The target is Germ cell-less protein-like 1 from Entelegynae; the stretch used here may be one domain of it.

Target sequence: MLLTFINLFFVVSEGPSGTPTSDDALGQHHELVREKIMSTTKYVYKTLFLEEQGSDIKIVALNRTWNLHRLYLSQSPYFNSMFNGIWLETNQKEIHIGIEDENITACALHKVFGSFYQDEIHINPLEAVSILACATLLQLDDIIFSVLKL

Starting binder, the first template: VRISIFDTDDDAILRRLASRLKKFNENLEVLIARASSSSSPGEISPAQPPRRRQRQNFLLQRRIYRQLARRLRRRLRRNRRRRRRRRRLRRRR

Here is the predicted structure of the unmutated complex.
Amino acid sequence: MLLTFINLFFVVSEGPSGTPTSDDALGQHHELVREKIMSTTKYVYKTLFLEEQGSDIKIVALNRTWNLHRLYLSQSPYFNSMFNGIWLETNQKEIHIGIEDENITACALHKVFGSFYQDEIHINPLEAVSILACATLLQLDDIIFSVLKL
Amino acid sequence: VRISIFDTDDDAILRRLASRLKKFNENLEVLIARASSSSSPGEISPAQPPRRRQRQNFLLQRRIYRQLARRLRRRLRRNRRRRRRRRRLRRRR
């Protein structure tokens, strides 16, 4: 139903112009169709995590910045305790996490943060220790137990 | 969230994991010692949740990683026994 309305809107937009407008409209139609076949989960991951839209908190660690969402981060007991406790970080819009563990990499942390926005994740055995280190920091029991099954 | 990990009995991968975990555990003991002793008795900070929280995180990490290390050692011992059994069966032939 939503697909039909969007397609009609774009078609009407391109009516009076010549060839370049037709190429633009075709390109816009292709993009619109691609968006409409995305699952809700893939749309959430792309829009909220990858594109960082509508973020309400900034996480700074390992010389990287992530603009994320308190509600999604609250899946972690680490962040949930921080957000609902009496700690200094409770009301901050920007959280700096000092990471001294050499096993924690920015790539692993990125993947673990992404896991809050997805239904499943796939862990390569060679990244398992880095992922375990991140999951241990963030108290993510499901990931910890999955790595322990190795 | 559904988690999928490549299952492996590859000794080389398991040994690399055990080696990384050993280094991690050594570093973790240094971090725990630092978190326990680096607070100056003369420094007064009435609310020091970051330091106390940091130490509690390191202790939790140590417990969990000791469990993983035990599991990896068991798998490596099992693989070693399987290789020795195969060698004995070959020599008897």

Every structure and every outcome below was computed by a structure prediction model; no binding was measured in an assay.

## Step 1: I13->V/L17->D

The swaps were I13->V and L17->D, both in the binder's helix 1. Together they were predicted to be deleterious, so the starting design remained the template. The model had no reliable placement for the binder on the target, before or after, so no contacts can explain the result. I13->V only trimmed a greasy side chain, whereas L17->D replaced a greasy one with a negative charge. The charge may have been the more harmful change, but the pair was not separated.

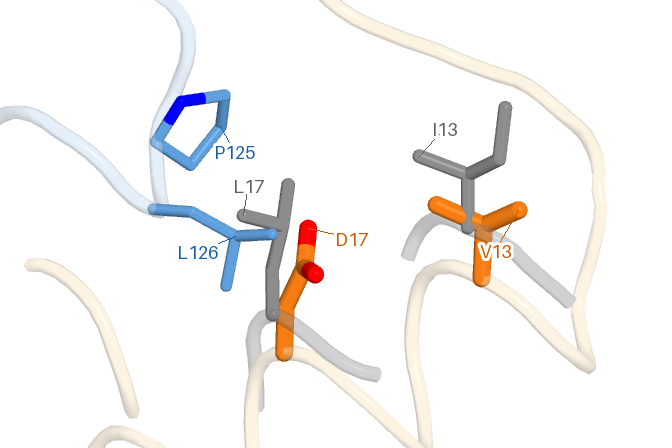
Close-up of I13->V and L17->D, with the old binder laid onto the new pose, the old side chains in gray, the new ones in orange and target residues P125 and L126 in blue. Dashes in these pictures mark polar contacts in a single prediction; the description keeps to bonds found in a majority of the models.

## Step 2: F24->W

The swap was F24->W, further along helix 1. It was predicted to be neutral, and the template did not change. One large aromatic side chain had replaced another, a modest change in chemistry, which may be why little happened. With no dependable pose for either version, the contacts could not test that idea.

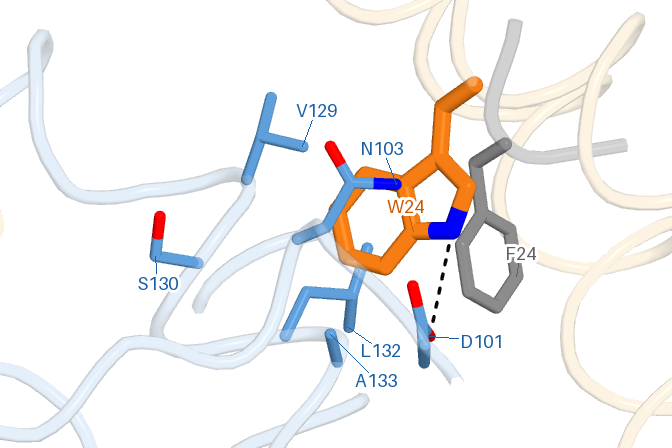
Close-up of F24->W with target residues D101, N103, V129, S130, L132 and A133.

## Step 3: R53->A

The swap was R53->A, in the binder's helix 2. By the model, the variant was about as likely to bind as the template, which stayed in place. The change removed a long, positively charged side chain and left a small, uncharged one. Neither version had a trustworthy pose, so it is unclear whether R53 ever met the target. All the result says is that losing its charge and length carried no visible predicted cost.

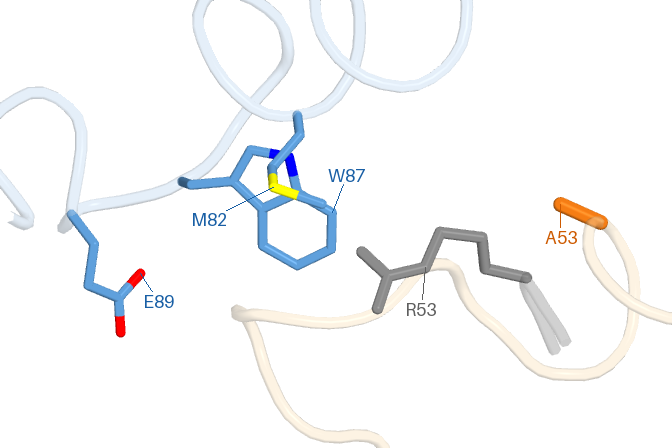
Close-up of R53->A with target residues M82, W87 and E89.

## Step 4: L31->F

The swap was L31->F, near the end of helix 1. No real change in affinity was expected from it, and the template was kept. Both side chains are hydrophobic, but phenylalanine is bulkier and aromatic. The added size neither helped nor hurt in the prediction, and the uncertain poses give no contacts to explain why.

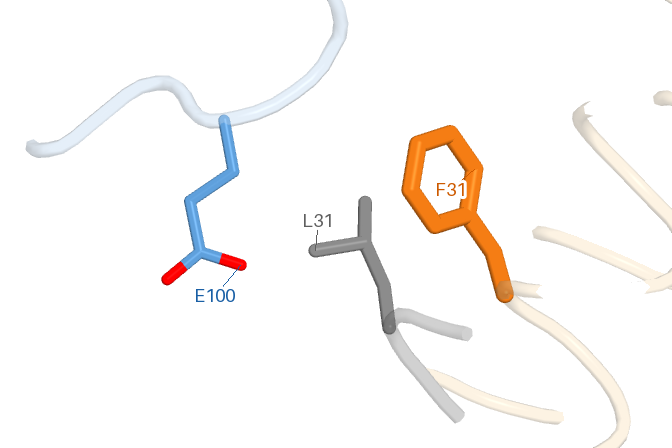
Close-up of L31->F with target residue E100.

## Step 5: I5->A/R71->I

The swaps were I5->A, in the binder's strand 1, and R71->I, in helix 2. The pair was expected to reduce affinity and was not carried forward. I5->A cut a sizeable hydrophobic side chain down to a methyl group, while R71->I exchanged a positive charge for a greasy surface. Losing hydrophobic bulk at position 5 is one possible reason, but the model settled on no clear pose, and the two effects cannot be told apart here.

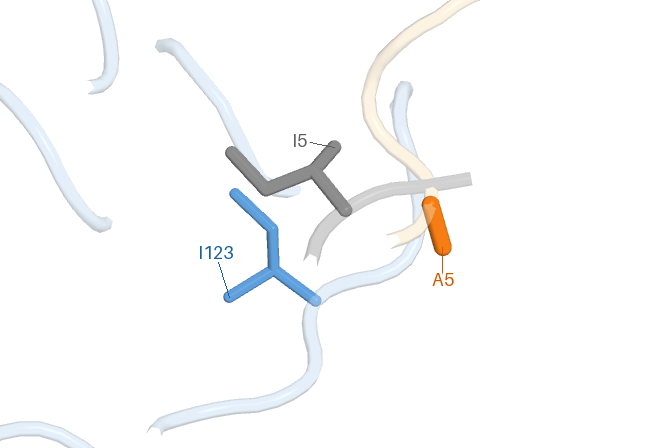
Close-up of I5->A, with the old binder laid onto the new pose, and target residue I123.

## Step 6: I5->F/L68->F

The swaps were I5->F, in strand 1, and L68->F, in helix 2. Together they were predicted to be beneficial, and the double variant became the new template. It also had a pose that could be read with confidence. Binder F5 sat against target residues I123, P125, V147 and L150, while binder F68 lay against A128, L132, L148 and L150. The likely reason is that two larger aromatic side chains covered more of this mostly hydrophobic surface. Since they arrived together, neither can claim the gain alone.

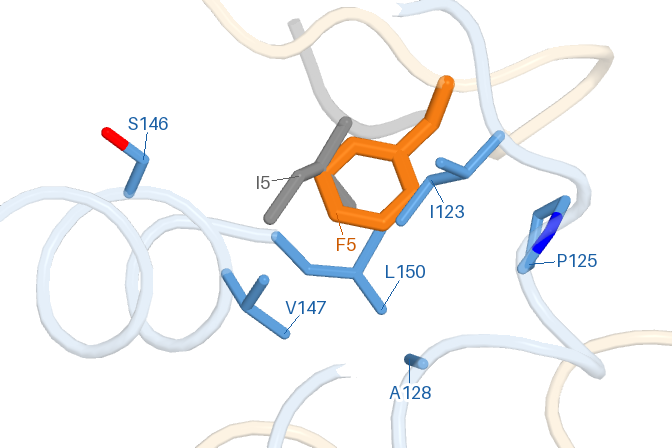
Close-up of I5->F with target residues I123, P125, A128, S146, V147 and L150.

## Step 7: R2->V

The swap was R2->V, at the start of strand 1. It was predicted to be deleterious, and the template from Step 6 stood. In that template, binder R2 paired backbone to backbone with target residues D119 and I121, and its side chain lay along E120 and formed a salt bridge with it. With V2, the confident pose was lost. Valine has no charge to offer E120, so the missing salt bridge is a reasonable explanation.

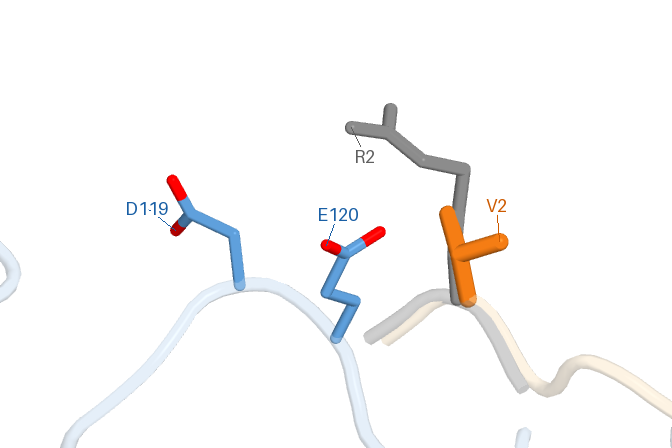
Close-up of R2->V with target residues D119 and E120.

## Step 8: I3->F/F5->L

The swaps were I3->F and F5->L, both in strand 1. The combination was predicted to be strongly deleterious, and the template was left as it was. Before the change, binder I3 nestled among target residues I121, I123, I143 and S146, and binder F5 touched I123, P125, V147 and L150. Afterward, no dependable contacts remained at either position. All the side chains involved are hydrophobic, so size and shape are the likelier issue: a bulkier residue at 3, a smaller one at 5, or both. The step does not say which.

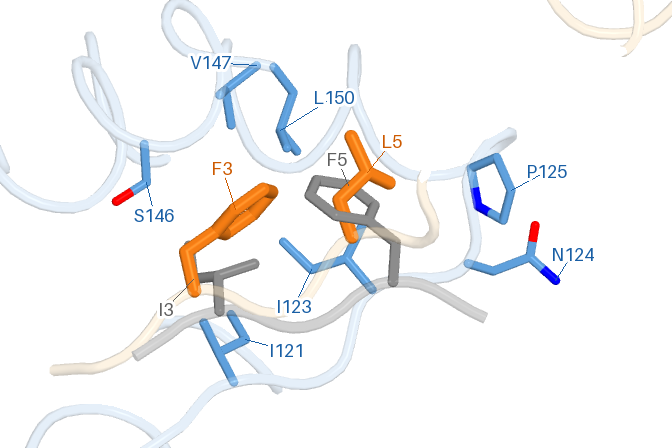
Close-up of I3->F and F5->L with target residues I121, I123, N124, P125, S146, V147 and L150.

## Step 9: F24->G

The swap was F24->G, in helix 1. It was expected to enhance affinity by a large margin, and it became the new template. Binder F24 had rested on target residues N103 and V129. G24 gave up that side-chain contact, but its backbone now hydrogen-bonded to N103. Elsewhere, binder N27 gained a hydrogen bond to N103, L31 reached E100 and Q61 reached A133, while L17 let go of A128. Glycine has no side chain, so a likely reason is that removing the bulk let the helix sit closer. That also fits Step 2, where one bulky ring merely replaced another.

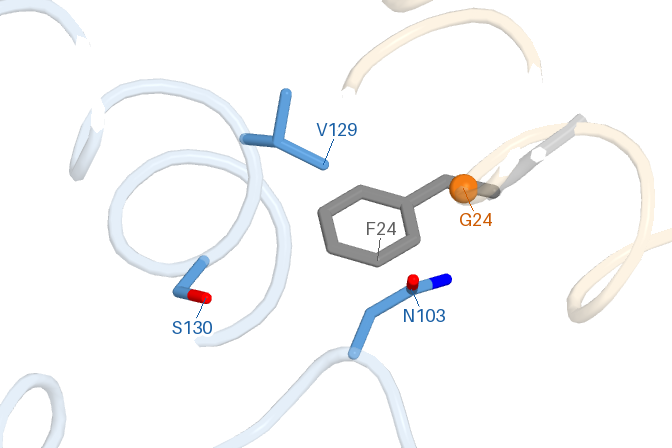
Close-up of F24->G with target residues N103, V129 and S130.

## Step 10: Q61->E

The swap was Q61->E, in helix 2. It was predicted to be neutral, so the Step 9 design continued as the template. Binder Q61 had hydrogen-bonded to target D101 and lain against A133 and T136. E61 kept A133, lost T136 and hydrogen-bonded to N103, but its negative charge now sat close to the like charge of D101. New hydrogen bonds appeared from binder S45 to E89, from the backbone of P46 to Y78 and from Y65 to N103. These gains may have offset the repulsion.

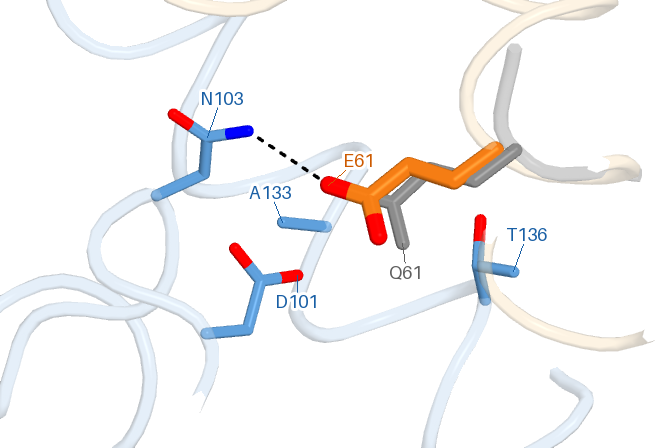
Close-up of Q61->E with target residues D101, N103, A133 and T136.

## Step 11: V1->S/R2->V

The swaps were V1->S, in the loop that opens the binder, and R2->V, beside it in strand 1. The pair was less likely to bind, by the model, and the template held. Binder V1 had covered target residues S115, D119, E120 and I143; S1 kept only S115. V2 preserved the backbone pairing with D119 and I121 and touched both D119 and E120. Nearby, I3 lost I123, F5 lost P125 and F6 lost its backbone pairing with I123. Gains by R20, Q61 and Y65 did not make up for this. The smaller, more polar serine is a plausible culprit, though R2->V may have contributed.

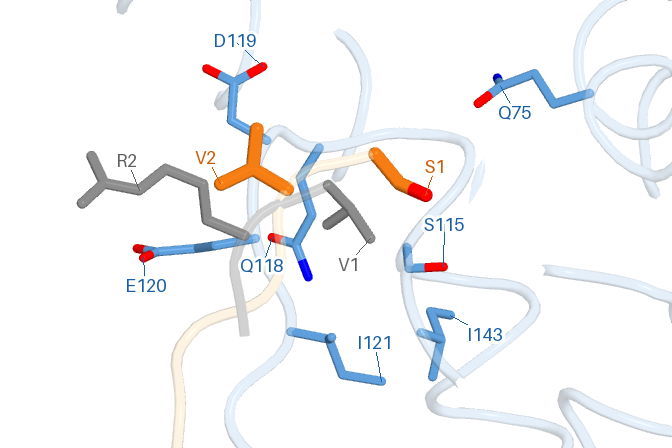
Close-up of V1->S and R2->V with target residues Q75, S115, Q118, D119, E120, I121 and I143.

## Step 12: N27->R/F58->Y

The swaps were N27->R, in helix 1, and F58->Y, in helix 2. Their combined effect was predicted to be neutral, and neither was adopted. Binder N27 had hydrogen-bonded to target N103; R27 kept that bond and also lay against N103 and E102. F58 had no lasting contact with the target, and Y58 only grazed E100. Binder Q67 also picked up L148. A positive charge near acidic E102 looks favorable on paper, yet the contacts do not show why it brought no predicted gain.

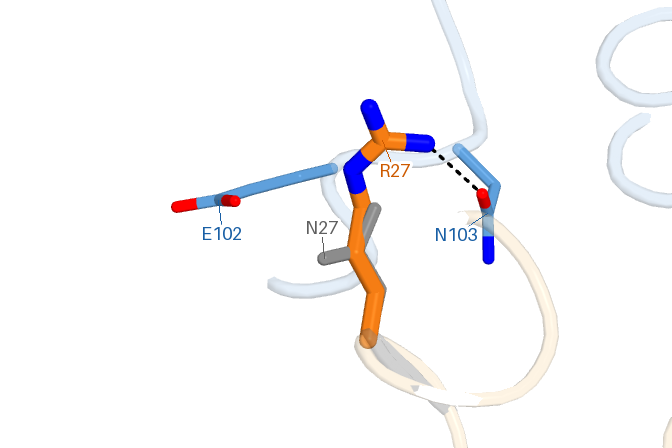
Close-up of N27->R with target residues E102 and N103.

## Step 13: L21->T/Q61->E

The swaps were L21->T, in helix 1, and Q61->E, in helix 2. Together they were predicted to be strongly deleterious, and the template was retained. Binder L21 had rested on target V129, and Q61 had contacted D101, A133 and T136. The variant had no confident pose. Because Q61->E alone was neutral in Step 10, suspicion falls on L21->T, or on the two acting together. Threonine is smaller and more polar than leucine, a poorer match for V129.

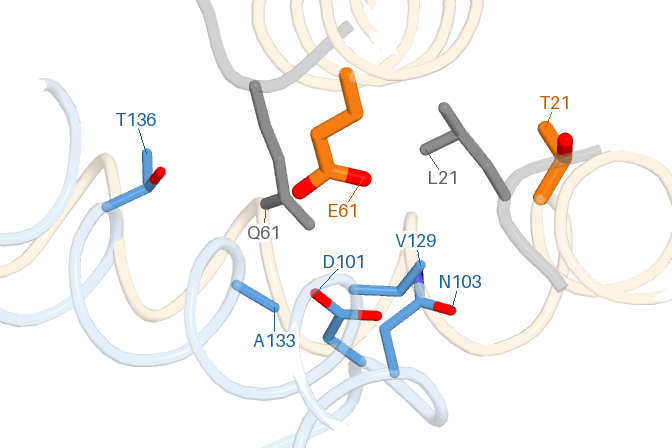
Close-up of L21->T and Q61->E, with the variant laid onto the earlier design's pose, and target residues D101, N103, V129, A133 and T136.

## Step 14: V1->S

The swap was V1->S, this time by itself. It was expected to reduce affinity, and the template was unchanged. Binder V1's contacts with target residues S115, D119, E120 and I143 disappeared, and S1 found no stable replacement. F6 lost its backbone pairing with I123, I13 lost P125 and R16 lost L126. L17 gained A128, R20 gained V129 and Q61 gained a hydrogen bond to the backbone of A133, but the prediction still fell. The loss of hydrophobic contact at the strand's entrance is the likely reason, and here no second swap clouds the reading.

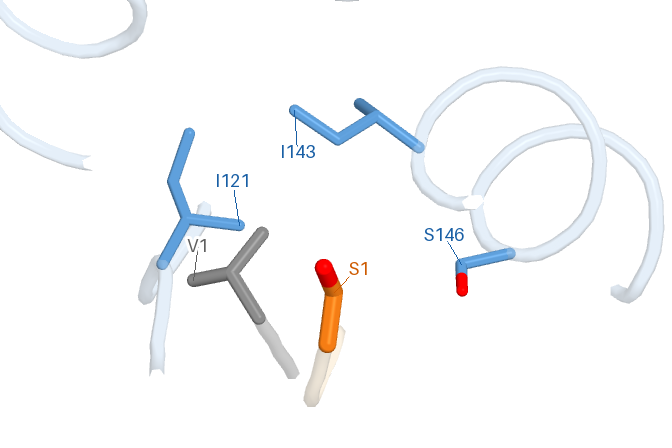
Close-up of V1->S, with the old binder laid onto the new pose, and target residues I121, I143 and S146.

## Step 15: V1->S/I3->A

The swaps were V1->S and I3->A, at the start of the binder. The pair was predicted to be deleterious, leaving the template in place. S1 made only a glancing contact with target D142. Binder I3 had been in contact with I121, I123, I143 and S146, but the much smaller A3 kept only I143. R2 also lost its backbone pairing with D119, T8 lost L150 and I13 lost P125. Less hydrophobic surface is the simplest reading. V1->S was already harmful alone, so any separate cost of I3->A remains unknown.

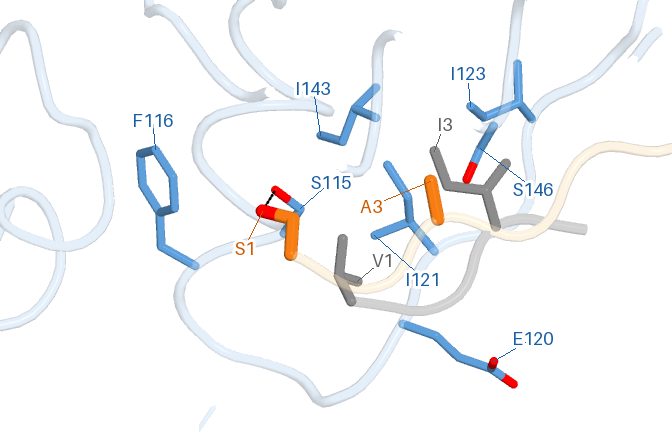
Close-up of V1->S and I3->A with target residues S115, F116, E120, I121, I123, I143 and S146.

## Step 16: R20->L/F58->Y

The swaps were R20->L, in helix 1, and F58->Y, in helix 2. By the model, the result was no more and no less likely to bind, and the template stayed. The side chain of binder R20 had hydrogen-bonded to the backbone of target L126 and lain against that residue. L20 lost the hydrogen bond but kept the hydrophobic contact, which may be why the swap was tolerated. Y58 again just brushed E100. Small gains by I44 and S45 accompanied small losses by V1 and F6.

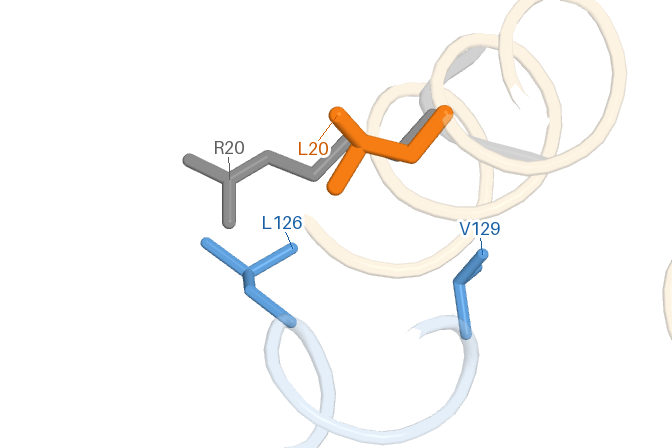
Close-up of R20->L with target residues L126 and V129.

## Step 17: L17->T/R71->D

The swaps were L17->T, in helix 1, and R71->D, in helix 2. They were predicted to be neutral together, and the template was not replaced. Binder L17 had touched target residues P125 and L126; T17 kept P125. R71 had hydrogen-bonded to the backbone of L148 and lain against it, while D71 had only slight contact with L148 and L150. Binder Q67 gained L148, but T8 and F68 both lost L150. The retained P125 contact and the new one from Q67 may have softened the losses.

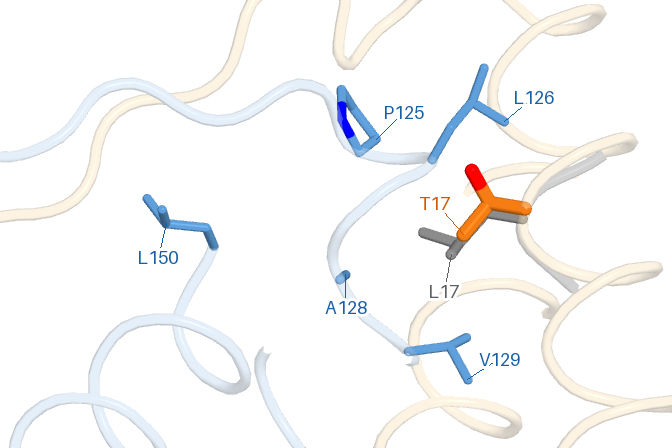
Close-up of L17->T with target residues P125, L126, A128, V129 and L150.

## The final design

The overall best was the Step 9 design, which carried I5->F, L68->F and F24->G. It was predicted to be far better than the starting binder, with a confident interface.

Final binder: VRISFFDTDDDAILRRLASRLKKGNENLEVLIARASSSSSPGEISPAQPPRRRQRQNFLLQRRIYRQFARRLRRRLRRNRRRRRRRRRLRRRR

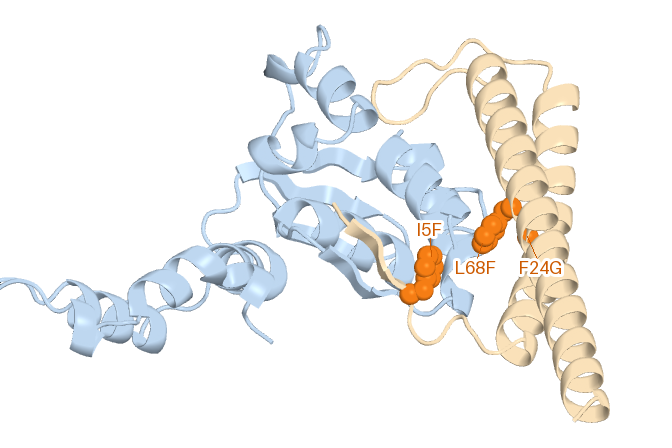
The whole final complex, with the target in pale blue, the binder in pale orange and the side chains that differ from the start as orange spheres.

## What this target wants from a binder

The predictions favor a binder whose strand 1 pairs with the target strand around D119 to I123. Position 1 needs a hydrophobic side chain: V1->S was unfavorable alone and in both pairs. Arginine is preferred at position 2, where valine did worse alone, probably because E120 rewards a positive charge. Isoleucine at 3 and phenylalanine at 5 fit the hydrophobic surface around I123, I143 and V147, though every swap at these two positions was tested alongside another.

In helix 1, the clearest preference is for glycine at 24, next to N103. Leucine at 21 appears important against V129. Position 17 accepted threonine in one pair, while aspartate was part of a pair that did worse, so a buried charge there is best avoided.

In helix 2, phenylalanine at 68 suits the greasy patch of A128, L132, L148 and L150, with the credit for its arrival shared with F5. Positions 20, 27, 58 and 61 look tolerant of the swaps tried, as does 71 toward aspartate, so they offer room for other needs. The main things to avoid are polar or shrunken side chains where the binder meets hydrophobic target residues, and bulk at position 24.